# Fitting a nanobody to an acidic helical surface

A surface that mixes charged and oily side chains poses a chemical problem: a binder must cover the hydrocarbon without stranding charged groups away from water. The site considered here, largely helical and rich in carboxylates, belongs to a DUF3144 domain-containing protein from Chitinophaga. All structures and changes in binding were computed, not measured.

Target sequence: MDETKYPRQYENPGNLLYDIKSLITELPLKFREIISHECAWSFATFYRKMRTSSNDKNTFSNLSNAEINMVFTVMDGIMDDFVREYEEYKTDTQKNILEMD

Starting nanobody: QVQLVESGGSLVQPGGSLRLSCAASGRTFSIYTIGWFRQAPGKEREFVAAISSNGRRTNYADSAKGRFTLSRDNTKNTVYLQMNSLKPDDTAVYYCAASLEFGVDLGDSDINYWGQGTQVTVSS

Backbone model:
Amino acid sequence: MDETKYPRQYENPGNLLYDIKSLITELPLKFREIISHECAWSFATFYRKMRTSSNDKNTFSNLSNAEINMVFTVMDGIMDDFVREYEEYKTDTQKNILEMD
Amino acid sequence: QVQLVESGGSLVQPGGSLRLSCAASGRTFSIYTIGWFRQAPGKEREFVAAISSNGRRTNYADSAKGRFTLSRDNTKNTVYLQMNSLKPDDTAVYYCAASLEFGVDLGDSDINYWGQGTQVTVSS
Repeated sequence: MDETKYPRQYENPGNLLYDIKSLITELPLKFREIISHECAWSFATFYRKMRTSSNDKNTFSNLSNAEINMVFTVMDGIMDDFVREYEEYKTDTQKNILEMD
Repeated sequence: QVQLVESGGSLVQPGGSLRLSCAASGRTFSIYTIGWFRQAPGKEREFVAAISSNGRRTNYADSAKGRFTLSRDNTKNTVYLQMNSLKPDDTAVYYCAASLEFGVDLGDSDINYWGQGTQVTVSS
């Protein structure tokens, strides 16, 4: 059942606030990177599509329906990955605290 | 886009040590989880180790634990794999790999960019 006798993969907890901020800070850059790749956009195109246009009555942006669906698909994947990593970090941190006694 | 160049592979005796380097070109190296995979002749490529983007979390395959140490220097866009107590079974082409996954549990399908590989040969 519990097969793990392995050492924890995280180092000493170090700096909790730094580690959490580090995870959060990566989100905007990963979002831009993945969206640009999946939509075949340059970074310049990514930022251009973030700007509101007065001729865009479509309320959501200069995106096609397929691009809108891609944004949600990518964001869902990023958030699932983020939550998985955060939960593992939290579990390891809590276990280390209990073992410090 | 990120390009990865491995170096440091050579011939060593059993019990010896090597330090592999993976140098990345690209401005976003610091958001990638970096892994090392290896492939021996006639075998499938297998995971060796991975290090998180900020360098604070690592994962090692059972065959590497206690012998290999992974580190990264984001100011130099470089990851290092220190391999100690090398065995003939460690003979393989070692590949550096970059992933946009947050976690360090990497499979081949998680990899966005692969290096070309560096040969490590351990023989008496």

Residues are numbered sequentially along each chain, not by an antibody scheme. Each design was made from, and compared with, the best so far, called the incumbent.

## Design 1: Phe102Asn

The binder's Phe102, in CDR3, lay against target Leu23, Leu27, Lys30, Asp81, Phe82 and Glu85, with a backbone hydrogen bond to Asp81. The Phe102Asn variant showed poorer predicted binding. Asparagine hydrogen-bonded to Lys30 and Asp81 but lost the leucines and Phe82, and binder Ile31 lost its backbone bond to Lys30. The new polar contacts apparently could not repay the loss of hydrophobic burial.

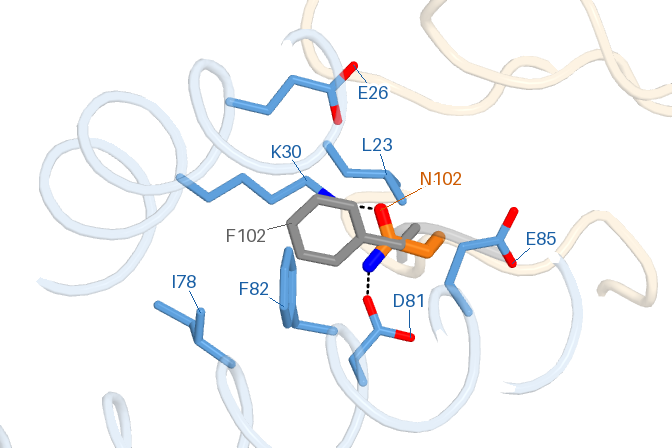
Phe102Asn near target Leu23, Lys30, Asp81 and Phe82, with the old side chain gray, the new one orange and target residues blue. Throughout, dashed lines are the polar contacts of just the one model drawn; the text goes by what most predictions agree on, which may be fewer bonds.

## Design 2: Arg56Ser/Arg57Glu

In CDR2, Arg56 touched target Tyr18 and formed a salt bridge with Asp19, while Arg57 paired with target Glu85 and Glu88. In the Arg56Ser/Arg57Glu variant, predicted recognition of the target was far poorer. No reliable binding mode emerged. Removing both cations and adding an anion probably spoiled the charge complementarity, although neither mutation was isolated.

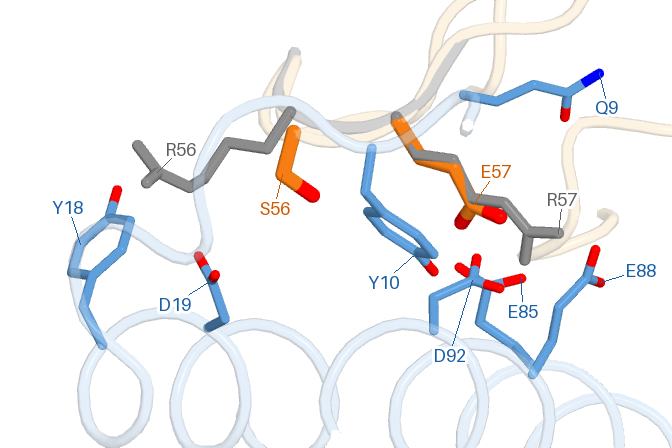
Arg56Ser/Arg57Glu laid onto the earlier pose, near target Tyr18, Asp19, Glu85 and Glu88.

## Design 3: Gly103Asp

Gly103 of CDR3 only grazed target Asp81 and Glu85. For the Gly103Asp variant, the computed strength of binding shrank sharply, and the nanobody could not be placed with confidence. Aspartate may have been repelled by those carboxylates, or the loop may have needed glycine's small size and flexibility.

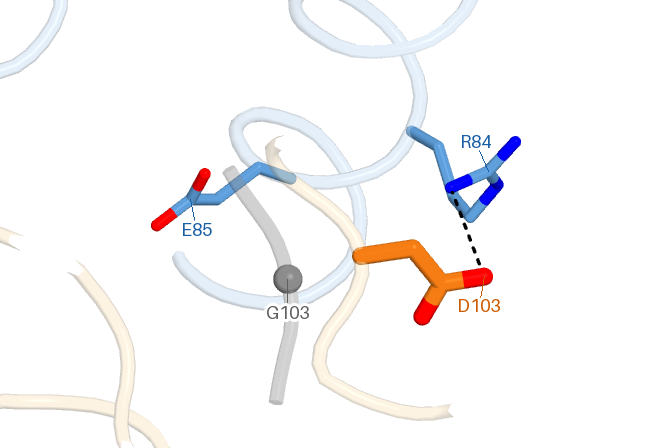
Gly103Asp beside target Arg84 and Glu85.

## Design 4: Arg56Met

This mutation exchanged the arginine beside target Tyr18 and Asp19 for a long, neutral side chain. The Arg56Met variant was predicted to bind about as well as the incumbent, which was retained. The pose shifted: methionine met target Asp19, Leu23, Glu85 and Tyr89, binder Asn54 settled against target Ser22, and binder Arg27 approached the like-charged target Arg32. New nonpolar contact plausibly offset the lost salt bridge.

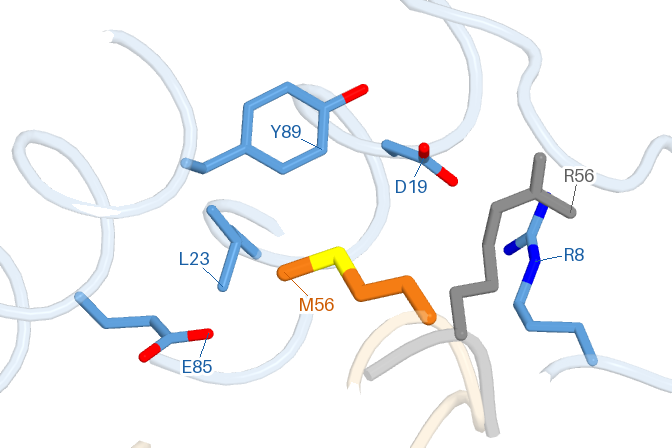
Arg56Met near target Asp19, Leu23, Glu85 and Tyr89, with the old binder laid onto the new pose.

## Design 5: Phe102Arg

Arginine replaced the ring that contacted both the target's leucines and its Asp81 and Glu85. Here Phe102Arg greatly lowered predicted binding, leaving no dependable pose. Despite the nearby acids, a cation was probably a poor match for a hydrophobic pocket bordered by target Lys30.

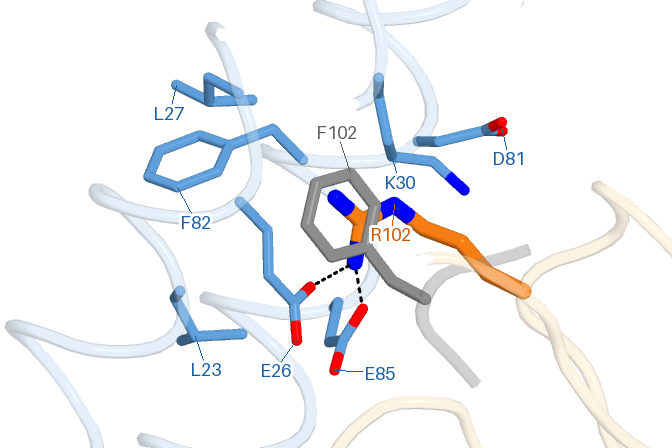
Phe102Arg among target Leu23, Leu27, Lys30, Asp81, Phe82 and Glu85.

## Design 6: Ile31Asp/Arg56Asn

Ile31 of CDR1 rested on target Leu29 and Lys30, with a backbone hydrogen bond to the latter, and Arg56 paired with target Asp19. The Ile31Asp/Arg56Asn variant showed much poorer modelled binding and no trustworthy pose. Since methionine had been tolerated at 56, suspicion fell on the carboxylate beside Leu29, but the shorter, polar asparagine could also have contributed.

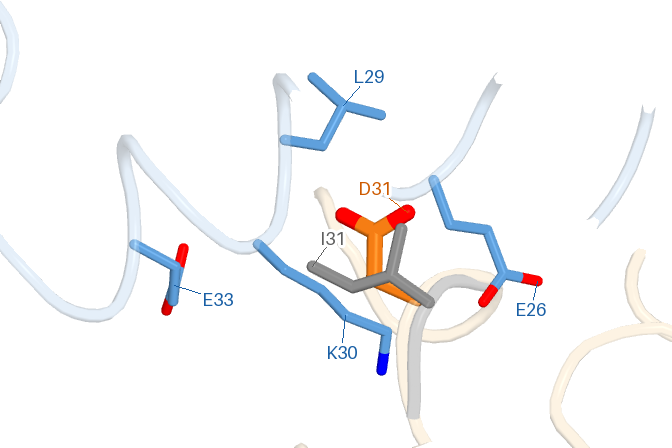
Ile31Asp near target Glu26, Leu29, Lys30 and Glu33, with the variant laid onto the earlier pose.

## Design 7: Ser52Arg

Ser52 of CDR2 made no consistent contact with the target. In the Ser52Arg variant, predicted recognition of the target was better, and this design became the incumbent. Arginine formed a salt bridge with target Glu26. Its length and charge probably let a previously idle position reach a carboxylate beyond serine's range.

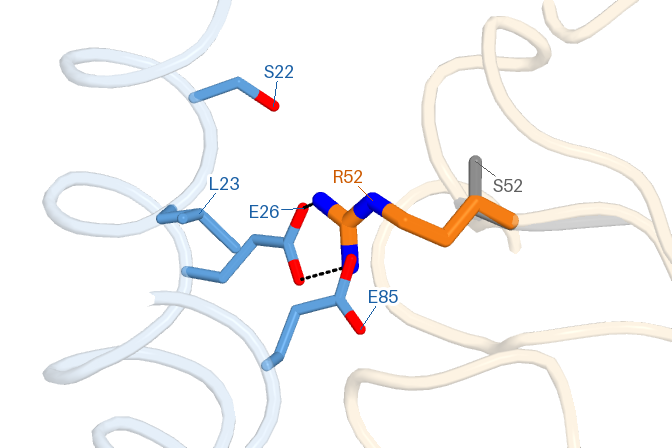
Ser52Arg near target Ser22, Leu23, Glu26 and Glu85.

## Design 8: Ile31Asp/Arg57Asn

In the new incumbent, Arg57 touched target Tyr10 and formed salt bridges with Glu85, Glu88 and Asp92, while Ile31 still covered target Leu29 and Lys30. For the Ile31Asp/Arg57Asn variant, the expected strength of binding fell steeply. No convincing complex was obtained. Lost hydrophobic contact and lost ion pairing were both plausible causes and could not be separated.

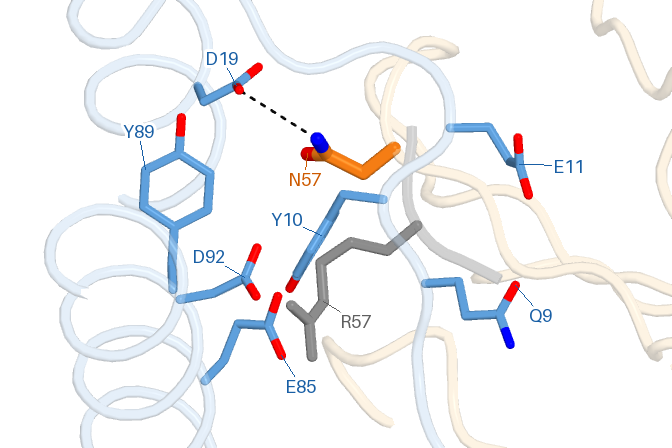
Arg57Asn near target Tyr10, Glu85, Tyr89 and Asp92.

## Design 9: Arg52His/Arg57Phe

Arg52 paired with target Glu26, and Arg57 with the acidic cluster around target Glu85. The Arg52His/Arg57Phe variant was predicted to bind far less avidly than the incumbent. Histidine made a hydrogen bond to Glu26, phenylalanine lay against target Tyr10, Asp19, Leu23, Glu85 and Tyr89, and binder Ile31 gained contact with target Glu33. Together, these contacts seemed a poor substitute for the salt bridges.

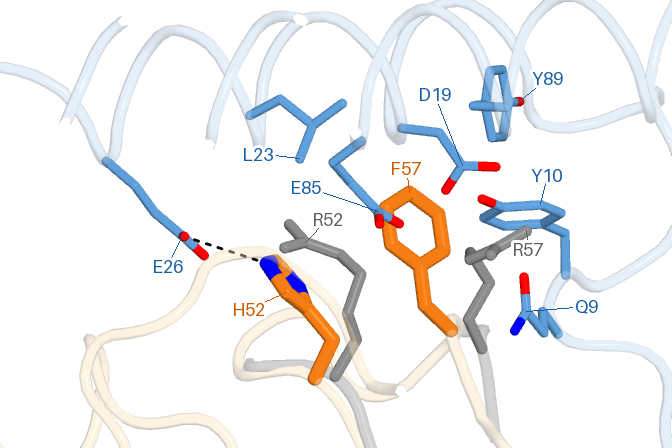
Arg52His/Arg57Phe near target Tyr10, Leu23, Glu26, Glu85 and Tyr89.

## Design 10: Ser53Asp

Ser53 of CDR2 hydrogen-bonded to target Glu26. Here Ser53Asp lowered predicted binding. Aspartate made only marginal contact with Glu26. The hydrogen bonds from binder Asn54 to target Ser22 and from binder Arg56 to the target's Asn12 backbone disappeared, as did a salt bridge between binder Glu101 and target Arg84. Replacing a hydrogen-bond donor with a like charge probably unsettled the surrounding interface.

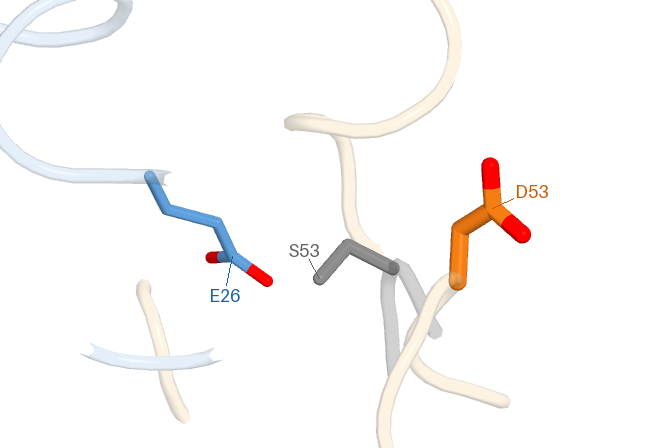
Ser53Asp beside target Glu26.

## Design 11: Phe102Val/Gly103Ala

Phe102 occupied the pocket formed by target Leu23, Leu27 and Phe82, and Gly103 skirted target Asp81 and Glu85. The Phe102Val/Gly103Ala variant showed far poorer computed binding, with no well-defined pose. Valine may have been too small for the pocket, and alanine may have crowded or stiffened the loop.

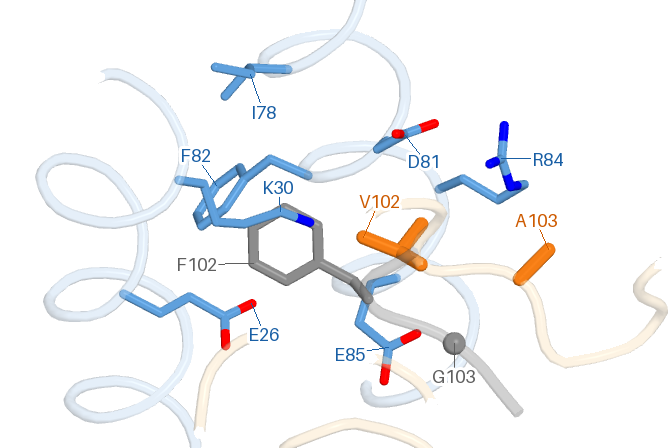
Phe102Val/Gly103Ala near target Lys30, Asp81, Phe82 and Glu85.

## Design 12: Leu100Ile/Glu101Leu

In CDR3, Leu100 contacted target Glu33 and Ile34 and made a backbone hydrogen bond to Lys30. Glu101 paired with target Arg84 but also sat close to the like-charged Asp81. In the Leu100Ile/Glu101Leu variant, predicted recognition of the target improved, and both mutations were carried forward with Arg52.

Ile100 kept leucine's contacts and also pressed against Lys30, while Leu101 gave up the salt bridge and rested on Asp81. Elsewhere, binder Ile31 reached target Glu33, Arg52 reached target Glu85, and Arg56 moved its hydrogen bond from the target backbone at Asn12 to Pro13. Relief of repulsion and closer packing could each have helped.

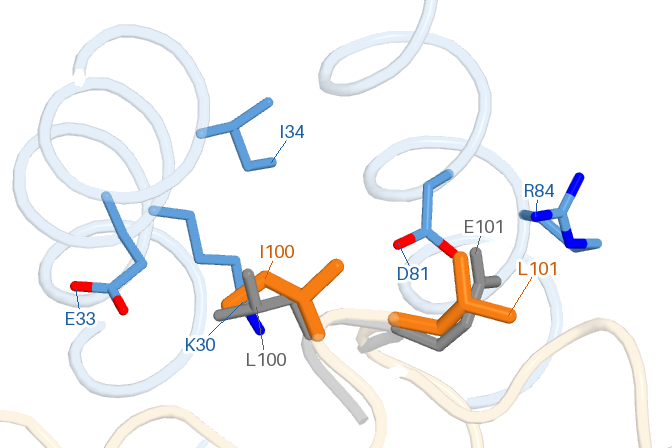
Leu100Ile/Glu101Leu near target Lys30, Glu33, Ile34, Asp81 and Arg84.

## Design 13: Tyr32His/Ser53Asp

Tyr32 of CDR1 leaned on target Glu33 and hydrogen-bonded to it, while Ser53 bonded to target Glu26. For the Tyr32His/Ser53Asp variant, the modelled strength of binding dropped severely, and no credible pose remained. Aspartate at 53 had already been unfavorable alone in the previous incumbent. The larger loss here suggested, without establishing, a further cost from the shorter histidine.

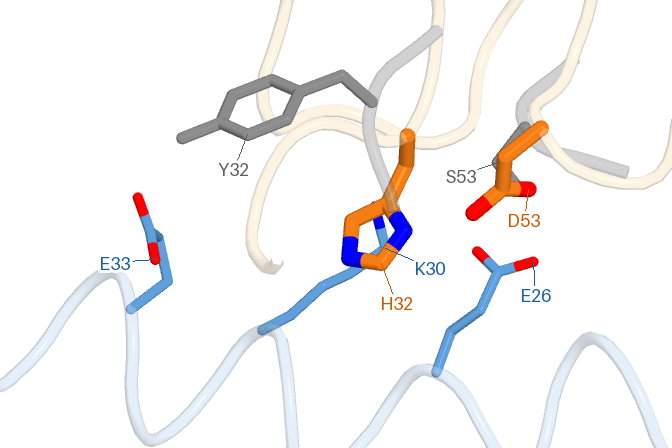
Tyr32His/Ser53Asp laid onto the earlier pose, near target Glu26, Lys30 and Glu33.

## Design 14: Ile31Met

Ile31 now touched target Leu29, Lys30 and Glu33. The Ile31Met variant was expected to bind less avidly than the incumbent. Methionine kept Leu29, Glu33 and the backbone bond to Lys30 but no longer nestled against that lysine, and binder Arg52 lost contact with target Glu85. Isoleucine's branched shape seemed to matter as well as its hydrophobicity.

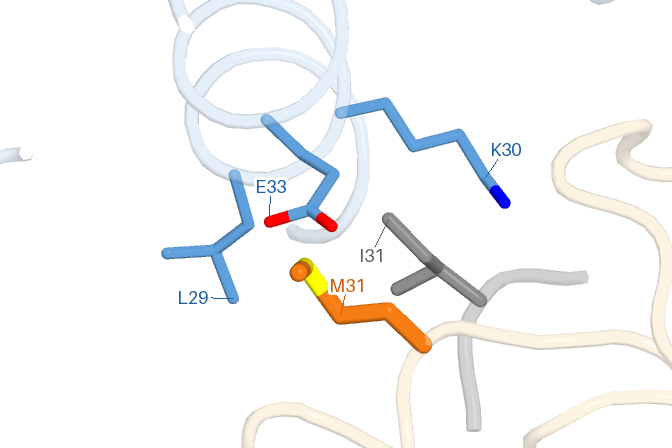
Ile31Met beside target Leu29, Lys30 and Glu33.

## Design 15: Ile31Leu/Phe102Ile

These mutations changed the residue covering target Leu29 and Lys30 and the ring reaching target Leu23, Glu26, Leu27 and Phe82. Here Ile31Leu/Phe102Ile lowered predicted binding drastically. Leu31, like methionine, lost the packing against Lys30, and Ile102 no longer reached Glu26 or Leu27. In CDR2, Arg52 lost its salt bridge to target Glu26, Asn54 lost its bond to target Ser22, and Arg56 traded packing against target Asp19 for Glu11 and Asn12. Altered shape at either position may have disturbed the seating of the whole nanobody.

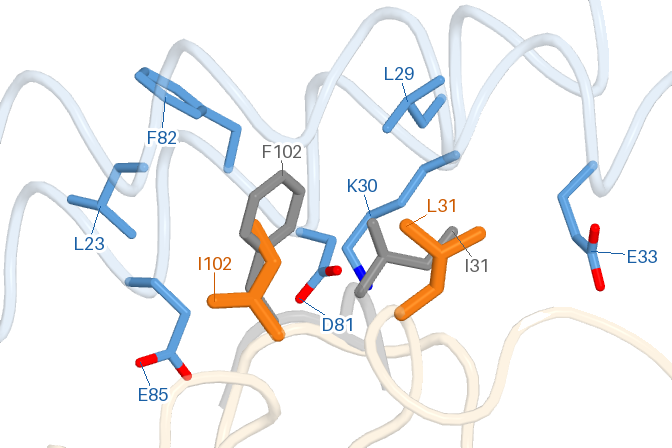
Ile31Leu/Phe102Ile near target Leu23, Leu29, Lys30, Glu33 and Phe82.

## Design 16: Leu101Tyr

Leu101 lay against target Asp81. The Leu101Tyr variant showed essentially unchanged predicted binding, so leucine was kept. Tyrosine made the same contact, while binder Arg56 lost its bond to the target's Pro13 backbone. Position 101 appeared to accept large neutral side chains of differing shape.

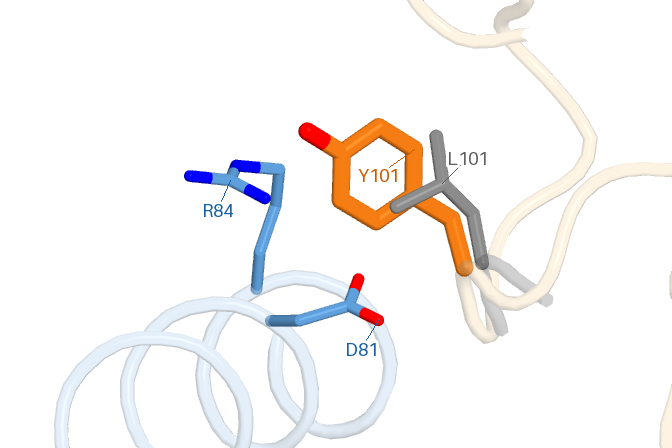
Leu101Tyr beside target Asp81 and Arg84.

## What the target asks of a binder

The best design overall was design 12, carrying Ser52Arg/Leu100Ile/Glu101Leu. Its predicted binding was far better than that of the starting nanobody, although the modelled interface was only moderately certain.

Final nanobody: QVQLVESGGSLVQPGGSLRLSCAASGRTFSIYTIGWFRQAPGKEREFVAAIRSNGRRTNYADSAKGRFTLSRDNTKNTVYLQMNSLKPDDTAVYYCAASILFGVDLGDSDINYWGQGTQVTVSS

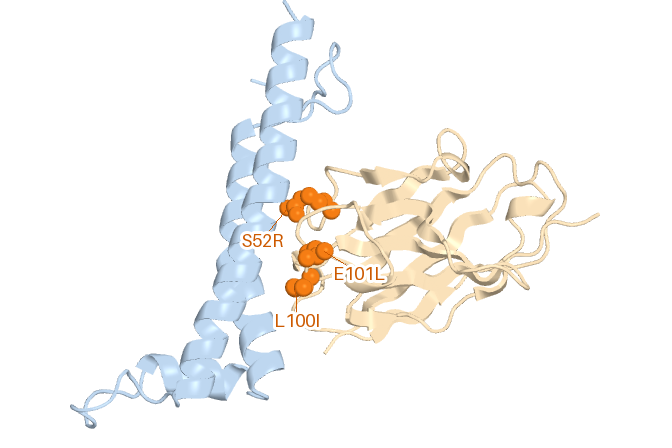
The final complex, with the target pale blue, the binder pale orange and the side chains that differ from the start shown as orange spheres.

The predictions favored a hydrophobic core flanked by cations and hydrogen-bond donors. At the core, binder position 102 was best served by phenylalanine, set against target Leu23, Leu27 and Phe82, with glycine beside it at 103. Isoleucine suited position 31, over target Leu29 and Lys30. Isoleucine at 100 was favored in combination with a neutral residue at 101, where leucine and tyrosine served about equally beside target Asp81.

Around this core, the models favored arginine at 52 for target Glu26 and serine at 53 as a donor to the same carboxylate. They also supported keeping Arg57 for target Glu85 and Asp92, and Tyr32 for target Glu33, although these were only ever changed alongside other residues. Position 56 accepted methionine in place of arginine, with a shifted pose.

The clearest thing to avoid was added negative charge: every design that introduced a carboxylate, whether at 31, 53, 57 or 103, was predicted to bind more weakly. Positive charge was no general remedy, however, for the predictions favored arginine where it could reach a target acid and strongly disfavored it in the hydrophobic pocket.